# Shaping a nanobody against a DUF1877 protein

A cysteine is the only loop residue in an otherwise helical site on this target, a DUF1877 family protein from Actinomycetes. The binder is a nanobody, numbered sequentially along its chain. Every structure and binding effect described here is computed, not measured.

Target sequence: MEATAQSDGVAGEDLLTRDVHMWIYASDEPGGYRIPDVPEEVSEAAGPEVARTKLWGSEAAHGLCATFLPHLAERDLRVQPDDVEAFATECAVLMVNLAVLSAASGYDEDRIRGYLRNFISAADRAREAGGGVLIW

Starting nanobody: EVQLVESGGGLVQAGGSLRLSCAASGFTLRTLVTTWYRQAPGKEREWVAAIFSDNSTLYADSVKGRFTISRDNSKNTVYLQMNSLKPEDTAVYYCNVLYPIGPTDFEVYWGQGTQVTVSS

Predicted starting complex, target first:
Amino acid sequence: MEATAQSDGVAGEDLLTRDVHMWIYASDEPGGYRIPDVPEEVSEAAGPEVARTKLWGSEAAHGLCATFLPHLAERDLRVQPDDVEAFATECAVLMVNLAVLSAASGYDEDRIRGYLRNFISAADRAREAGGGVLIW
Amino acid sequence: EVQLVESGGGLVQAGGSLRLSCAASGFTLRTLVTTWYRQAPGKEREWVAAIFSDNSTLYADSVKGRFTISRDNSKNTVYLQMNSLKPEDTAVYYCNVLYPIGPTDFEVYWGQGTQVTVSS
């Protein structure tokens, strides 16, 4: 019996799994923000470290007009509250053309869909809370 | 008014060829991502091919080597040349375009579709 859950993410650099969070302003915290806890069943997976370049910073993502997610190739992504709707729209546009991302990156569609759902979910929570989105 | 119109579909025997057109009016396709999808009866819409703003292209494995996507900026039209057609290619073919509505915002426009029927 396979227990696998798997998707990849257990080899080398793939073990460095990234997360998406919503964040809110918190003037009493060092740095000025807080990441609220979410229920354990809420997924925050953003993929392995290598996805920064092979998926989110890929030529296909750029070609599909992504402007937020490709920053992950060079740094963590912090989406300010005023940009949350644009970020969510970017994710929805990528979701329409998921097969293009899959063909270019080598990740299967279900895996990419899962990450984008997590990003949209974080964006929805951020919008309701007046906060932003962080992917590191 | 922004419009995206597919044409060129029809009935063709297996092994034949068709060229589909996706013509834009009210906006220019030159720098936009244009993608072809198809939908057979009772099935979900399936990606076929894409052409990006820099004219690079990608194809679904099922059509690679048989279909070619291209753009003619002088006619504001994207084409899908379909060769070696098979009955499995029977579907309504749609194009879509990522159309900018702000510096970081896009809408996805779809055409109404053109029917391709490949008989055996």
């Amino acid at each position: 019996m396979e227990a696998t859950a798997q998707s990849d993410g257990v080899a080398g650099e793939d073990l460095l799994t990234r997360d998406v969070h919503m964040w809110i302003y918190a003037s009493d915290e060092p740095g000025g923000y807080r990441i609220p806890d979410v229920p354990e069943e809420v997924s925050e997976a953003a993929g392995p470290e290598v996805a920064r370049t092979k998926l989110w910073g890929s030529e296909a993502a750029h070609g599909l007009c992504a402007t937020f997610l490709p920053h992950l190739a060079e740094r963590d992504l912090r989406v300010q509250p005023d940009d949350v709707e644009a970020f969510a729209t970017e994710c929805a546009v990528l979701m329409v053309n998921l097969a293009v991302l899959s063909a270019a990156s080598g990740y299967d569609e279900d895996r990419i869909r899962g990450y984008l759902r997590n990003f949209i979910s974080a964006a929805d929570r951020a919008r309701e809370a007046g906060g932003g989105v962080l992917i590191w | 008014e922004v419009q995206l119109v597919e044409s060129g579909g029809g009935l063709v025997q297996a092994g034949g060829s068709l060229r589909l057109s996706c013509a834009a009016s009210g906006f220019t396709l030159r720098t936009l991502v244009t993608t072809w999808y198809r939908q057979a009866p009772g099935k979900e819409r399936e990606w076929v091919a894409a052409i990006f703003s820099d004219n690079s292209t990608l194809y679904a494995d099922s059509v690679k080597g048989r279909f070619t996507i291209s753009r003619d900026n002088s006619k504001n039209t994207v084409y899908l040349q379909m060769n070696s057609l098979k009955p499995e290619d029977t579907a309504v073919y749609y194009c879509n375009v990522l159309y900018p509505i702000g510096p970081t915002d896009f809408e996805v426009y779809w055409g109404q579709g053109t029917q391709v029927t490949v008989s055996s």

## 1. What does p.Phe52Asn/p.Val108Ile do?

The binder's Phe52 lies in CDR2 and Val108 in CDR3. Neither has known contacts, since the starting design cannot be placed reliably on the target. The mutant ranks lower. Its pose is also uncertain, so contacts offer no explanation, and the starting design stays.

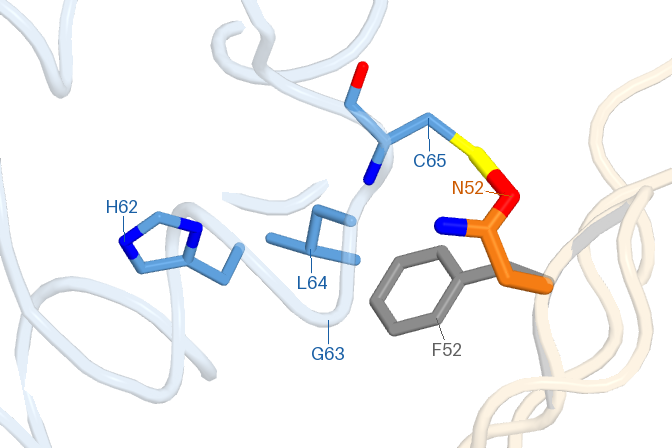
The p.Phe52Asn swap near target His62, Gly63, Leu64 and Cys65, with the old binder laid onto the new pose, the old side chain gray, the new one orange and the target blue. Throughout, dashed lines are the polar contacts of just the one model drawn; the text goes by what most predictions agree on, which may be fewer bonds.

## 2. How does p.Leu29Ile/p.Phe106Leu fare?

Leu29 in CDR1 and Phe106 in CDR3 likewise have no reliable contacts. Predicted affinity rises sharply, and both swaps are kept. Leu106 rests on the target's Cys65 and Val93, while Ile29 makes no lasting contact. A smaller, flexible hydrocarbon may suit this nonpolar patch better than a ring, though neither swap is tested alone.

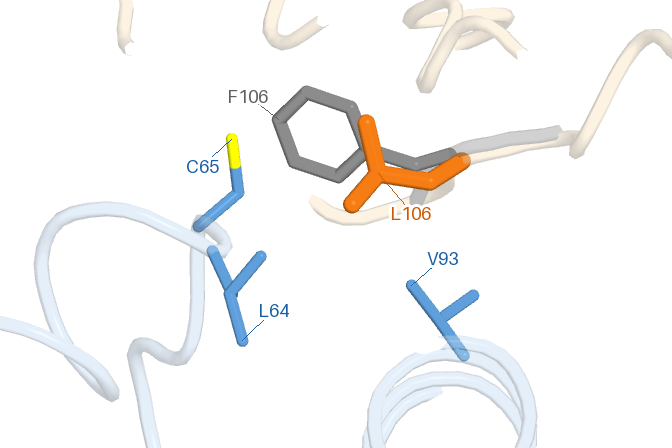
The p.Phe106Leu swap beside target Leu64, Cys65 and Val93.

## 3. What comes of p.Leu58Tyr/p.Leu98Asn?

Leu58 in CDR2 touches the target's Ala104, and Leu98 in CDR3 lies against Leu64 and Val93. The mutant ranks higher and becomes the best design so far. Tyr58 covers both Ala103 and Ala104. Asn98 packs against Cys65 and Val93 and hydrogen-bonds to Asn97 and the Leu64 backbone. Broader cover from the ring and new bonds from the amide could both contribute.

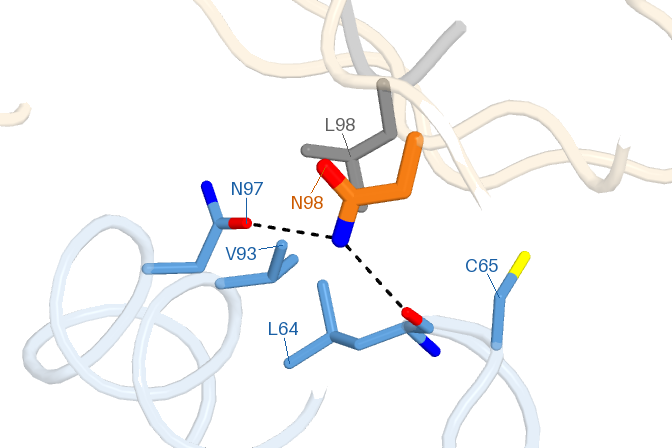
The p.Leu98Asn swap among target Leu64, Cys65, Val93 and Asn97.

## 4. Where does p.Phe52Leu/p.Pro100Leu lead?

The binder's Phe52 now contacts the target's Ala60, Val100 and Ala104, while Pro100 in CDR3 only grazes Cys65. Predicted affinity rises, and both swaps carry forward.

The pose shifts, with Leu52 settling on Gly63, Leu64 and Val100, and Leu100 on Val93. The binder's Tyr58 gains Ala60 and Val100, although its Tyr37 loses hydrogen bonds to Asn97 and the Val96 backbone. Better nonpolar packing may outweigh that loss.

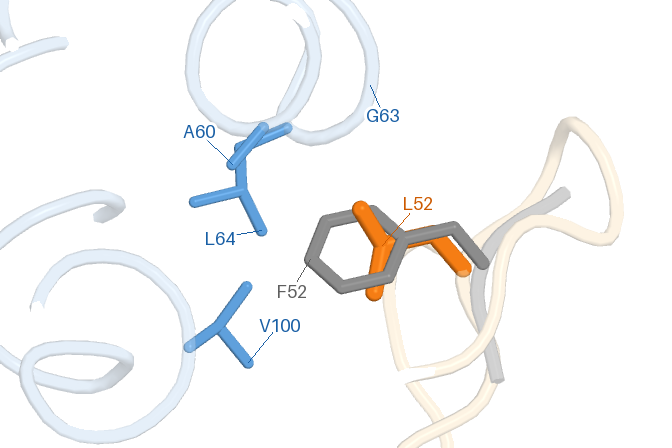
The p.Phe52Leu swap near target Ala60, Gly63, Leu64 and Val100, with the old binder laid onto the new pose.

## 5. What follows from p.Ser53Asn/p.Asp54Pro?

Both CDR2 residues brush the target's Gly63, and Ser53 also brushes Cys65. This mutant ranks lower than the best design so far. Asn53 keeps only a faint touch on Gly63, Pro54 has no regular partner, and the binder's Leu106 loses a contact with Val96. Proline may constrain the loop awkwardly, but the contacts say little.

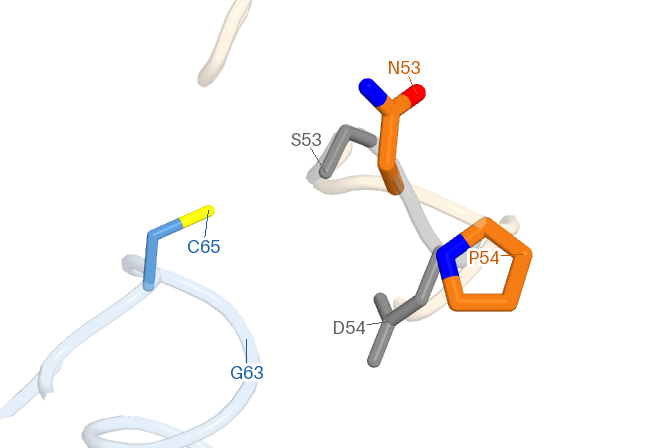
The p.Ser53Asn/p.Asp54Pro swaps near target Gly63 and Cys65.

## 6. How does p.Leu32Tyr/p.Tyr58Leu compare?

Leu32 in CDR1 sits on the target's Cys65 and Val93, and Tyr58 spans Ala60, Val100, Ala103 and Ala104. Predicted affinity falls steeply. Tyr32 finds no stable contact, Leu58 hardly reaches Val100 and Ala104, and the binder's Leu52 leaves Leu64. Thinner packing on both patches is the likely cost, despite a new backbone hydrogen bond from the binder's Ser53 to Gly63.

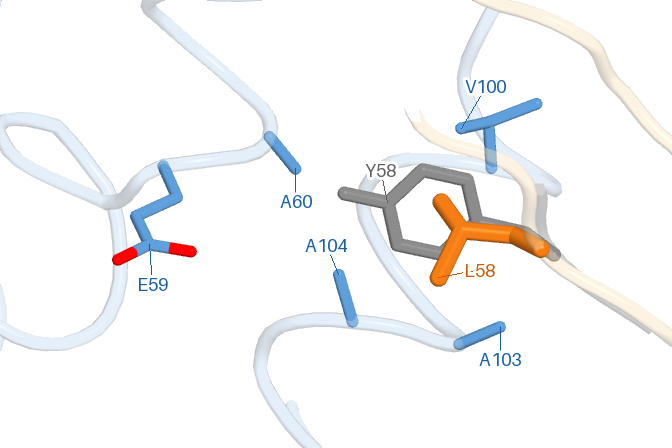
The p.Tyr58Leu swap facing target Ala60, Val100, Ala103 and Ala104.

## 7. What happens with p.Tyr58Trp/p.Leu106Glu?

Tyr58 covers the same patch, and Leu106 lies along the target's Ala92, Val93 and Val96. The mutant ranks far lower. No trustworthy pose remains, so any reason is tentative. Glutamate would bring a charge to a nonpolar surface, and tryptophan may be too bulky.

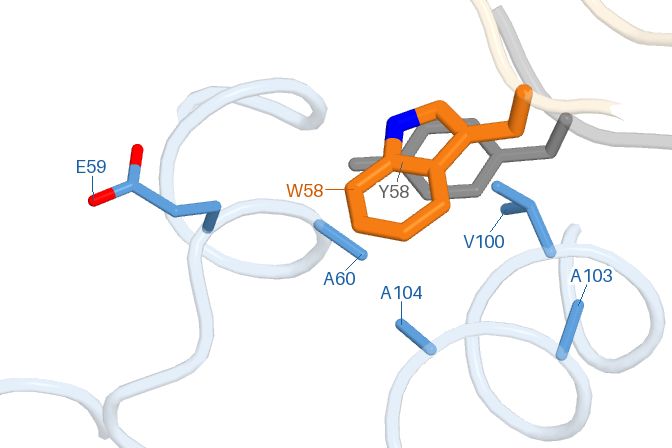
The p.Tyr58Trp swap near target Ala60, Val100, Ala103 and Ala104.

## 8. What is the effect of p.Leu32Phe/p.Ala50Phe?

Leu32 contacts the target's Cys65 and Val93, while Ala50 in CDR2 just reaches Val100. A large fall in predicted affinity follows. In a shifted pose, Phe32 keeps only Cys65 and Phe50 meets Val100 and Ala103. The binder's Trp47 loses Val100, and its Leu52 loses Gly63 and Leu64. The rings seem to gain some contacts by displacing established ones.

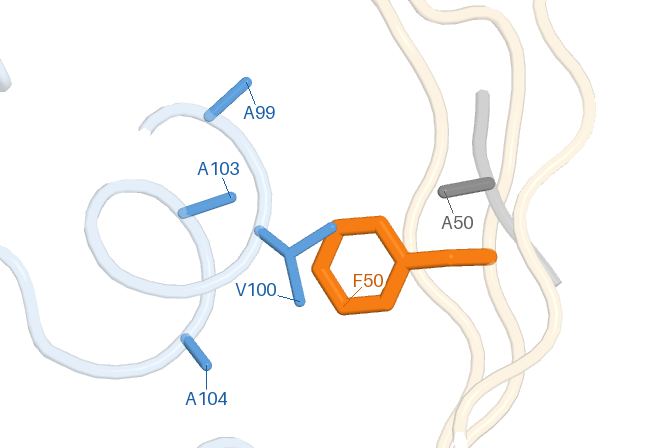
The p.Ala50Phe swap beside target Ala99, Val100, Ala103 and Ala104.

## 9. How does p.Tyr58Pro/p.Thr104Glu turn out?

Tyr58 lies over Val100 and the neighboring target alanines, and Thr104 in CDR3 leans on the target's Glu85. The pair ranks much lower. Pro58 scarcely touches Val100, and Glu104 places its negative charge next to that of Glu85. Lost packing and repulsion are both plausible causes.

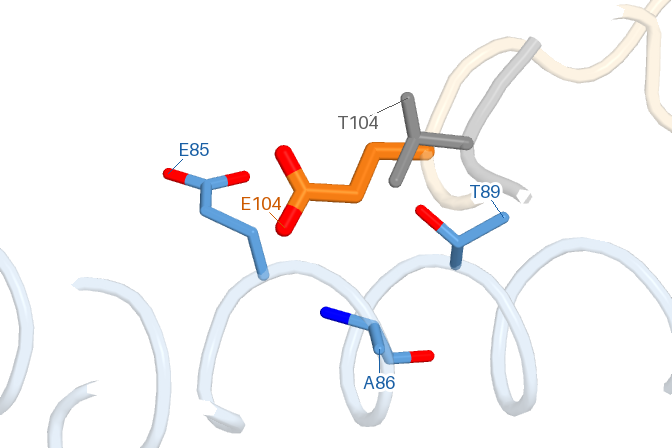
The p.Thr104Glu swap near target Glu85, Ala86 and Thr89.

## 10. What does p.Tyr58Asn/p.Tyr59Gly bring?

Next to the broadly packed Tyr58, the binder's Tyr59 lightly touches the target's Ala103. Predicted affinity falls a long way. Asn58 only skims Val100, Gly59 has no lasting contact, and the binder's Leu52 parts from Leu64, as it does with leucine or proline at 58 in mutants 6 and 9. The ring at 58 may help seat CDR2, though glycine could also loosen the backbone.

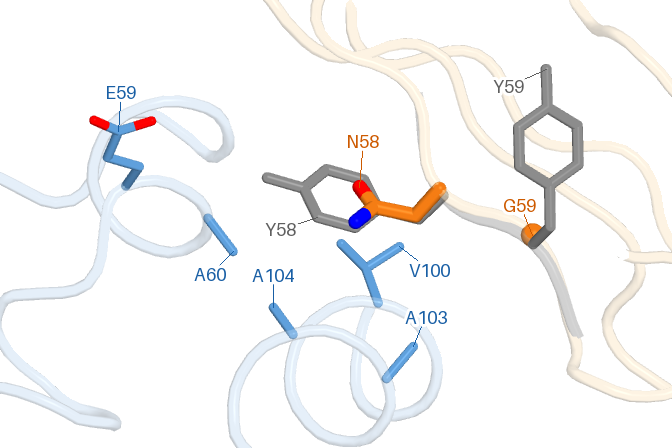
The p.Tyr58Asn/p.Tyr59Gly swaps facing target Ala60, Val100, Ala103 and Ala104.

## 11. What results from p.Thr31Ser/p.Pro103Arg?

Thr31 in CDR1 has no regular target partner, and Pro103 in CDR3 grazes the target's Thr89. The mutant ranks higher and takes over as the best design so far.

Arg103 forms a salt bridge with Asp83 and lies against Ala86, while Ser31 remains without a partner. Elsewhere, the binder's Ser53 hydrogen-bonds to the Gly63 backbone, and Asn98 replaces Leu106 against Val96. Positive charge at this acidic edge probably helps, although the arginine swap is not isolated.

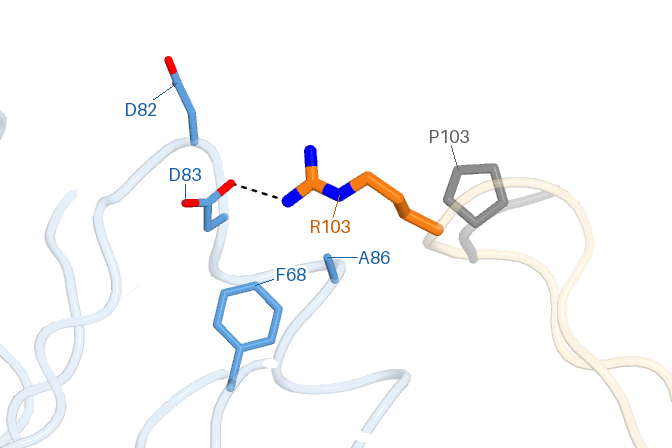
The p.Pro103Arg swap near target Phe68, Asp82, Asp83 and Ala86.

## 12. How does p.Leu52Arg/p.Ser53Tyr rank?

Leu52 nestles among the target's Ala60, Gly63, Leu64 and Val100, and Ser53 bonds to the Gly63 backbone. It ranks far lower. The pose becomes unreliable, leaving no contacts to read. Arginine would put a charge on nonpolar ground, and tyrosine may crowd a close backbone approach.

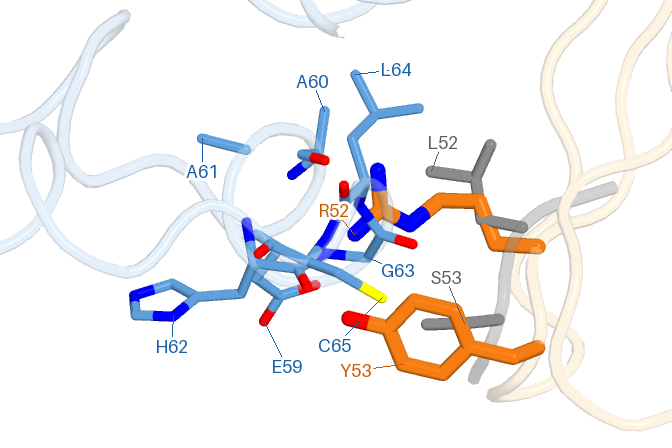
The p.Leu52Arg/p.Ser53Tyr swaps near target Ala60, Gly63 and Leu64, with the mutant laid onto the earlier design's pose.

## 13. What does p.Thr34Met/p.Leu100Ile do?

Thr34 in CDR1 makes no consistent contact, and Leu100 rests on the target's Val93. Predicted affinity holds about level, so neither swap is kept. Met34 also lacks a partner. Ile100 keeps Val93 and adds Thr89, to which the backbone of the binder's Thr104 now hydrogen-bonds. Either branched hydrocarbon appears to fit, and the extra contacts bring no evident gain.

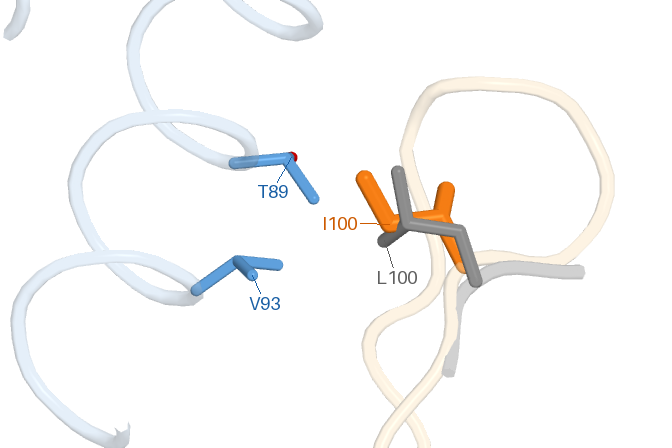
The p.Leu100Ile swap beside target Thr89 and Val93.

## 14. What comes of p.Leu52Met/p.Arg103Asn?

Leu52 contacts the target's Ala60, Gly63, Leu64 and Val100, while Arg103 pairs with Asp83 and touches Ala86. Predicted affinity falls sharply. Met52 retains leucine's partners, but Asn103 merely brushes Thr89, and the binder's Thr104 loses Ala86. This points toward the missing salt bridge and nearby packing, without clearing methionine.

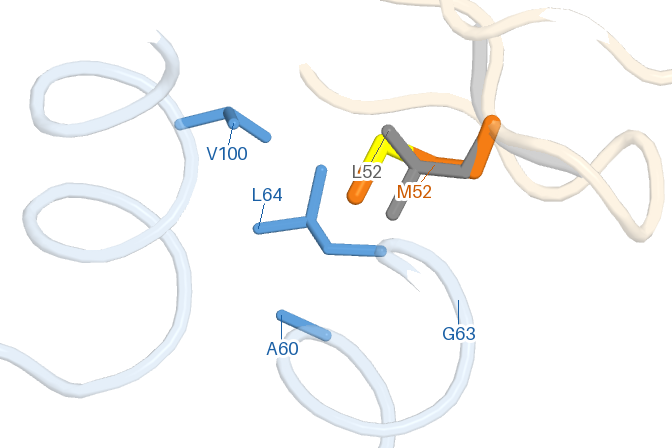
The p.Leu52Met swap among target Ala60, Gly63, Leu64 and Val100.

## 15. Where does p.Tyr58Asp/p.Leu100Gly lead?

Tyr58 now covers the target's Ala60, Val100 and Ala104, and the binder's Leu100 sits on Val93. The mutant ranks much lower. It has no dependable pose, perhaps because two nonpolar contacts go at once: aspartate is short and charged, and glycine has no side chain.

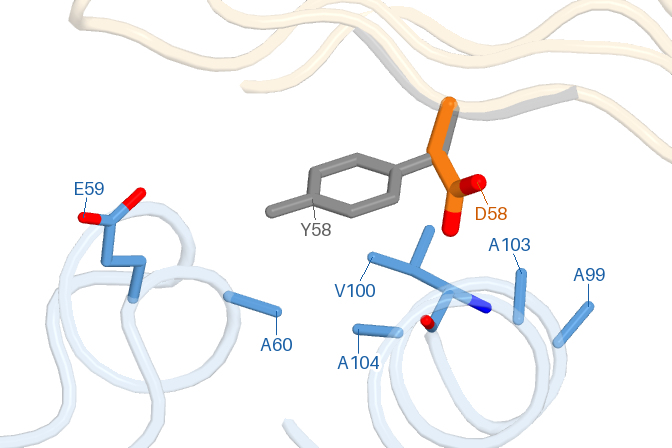
The p.Tyr58Asp swap near target Ala60, Val100 and Ala104, with the mutant laid onto the earlier design's pose.

## What does this target want from a binder?

The best design overall is mutant 11, which carries p.Leu29Ile/p.Thr31Ser/p.Phe52Leu/p.Leu58Tyr/p.Leu98Asn/p.Pro100Leu/p.Pro103Arg/p.Phe106Leu. It ranks far higher than the start and has a confidently predicted interface.

Final nanobody: EVQLVESGGGLVQAGGSLRLSCAASGFTIRSLVTTWYRQAPGKEREWVAAILSDNSTYYADSVKGRFTISRDNSKNTVYLQMNSLKPEDTAVYYCNVNYLIGRTDLEVYWGQGTQVTVSS

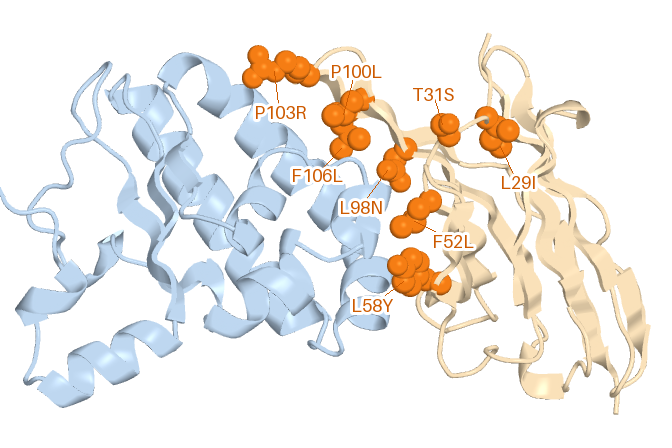
The whole final complex, with the target pale blue, the binder pale orange and the side chains that differ from the start as orange spheres.

The predictions favor nonpolar cover of the target's alanines and valines. Around target Val100, that means the binder's Leu52, Tyr58 and framework Trp47, with Val33 nearby on Leu64. At target Val93, it means Leu106 and either leucine or isoleucine at binder position 100.

They also favor polar groups that have partners: a small Ser53 at the target's Gly63 backbone, Asn98 at Asn97, and a long, positive Arg103 at Asp83, with an uncharged Thr104 beside Glu85.

Since all swaps come in pairs, the cautions are inferences. The predictions argue against replacing Tyr58, placing rings at binder positions 32 or 50, enlarging Ser53, stripping the side chain from Leu100, putting charge at 52 or 106, and setting an acid next to the target's Glu85.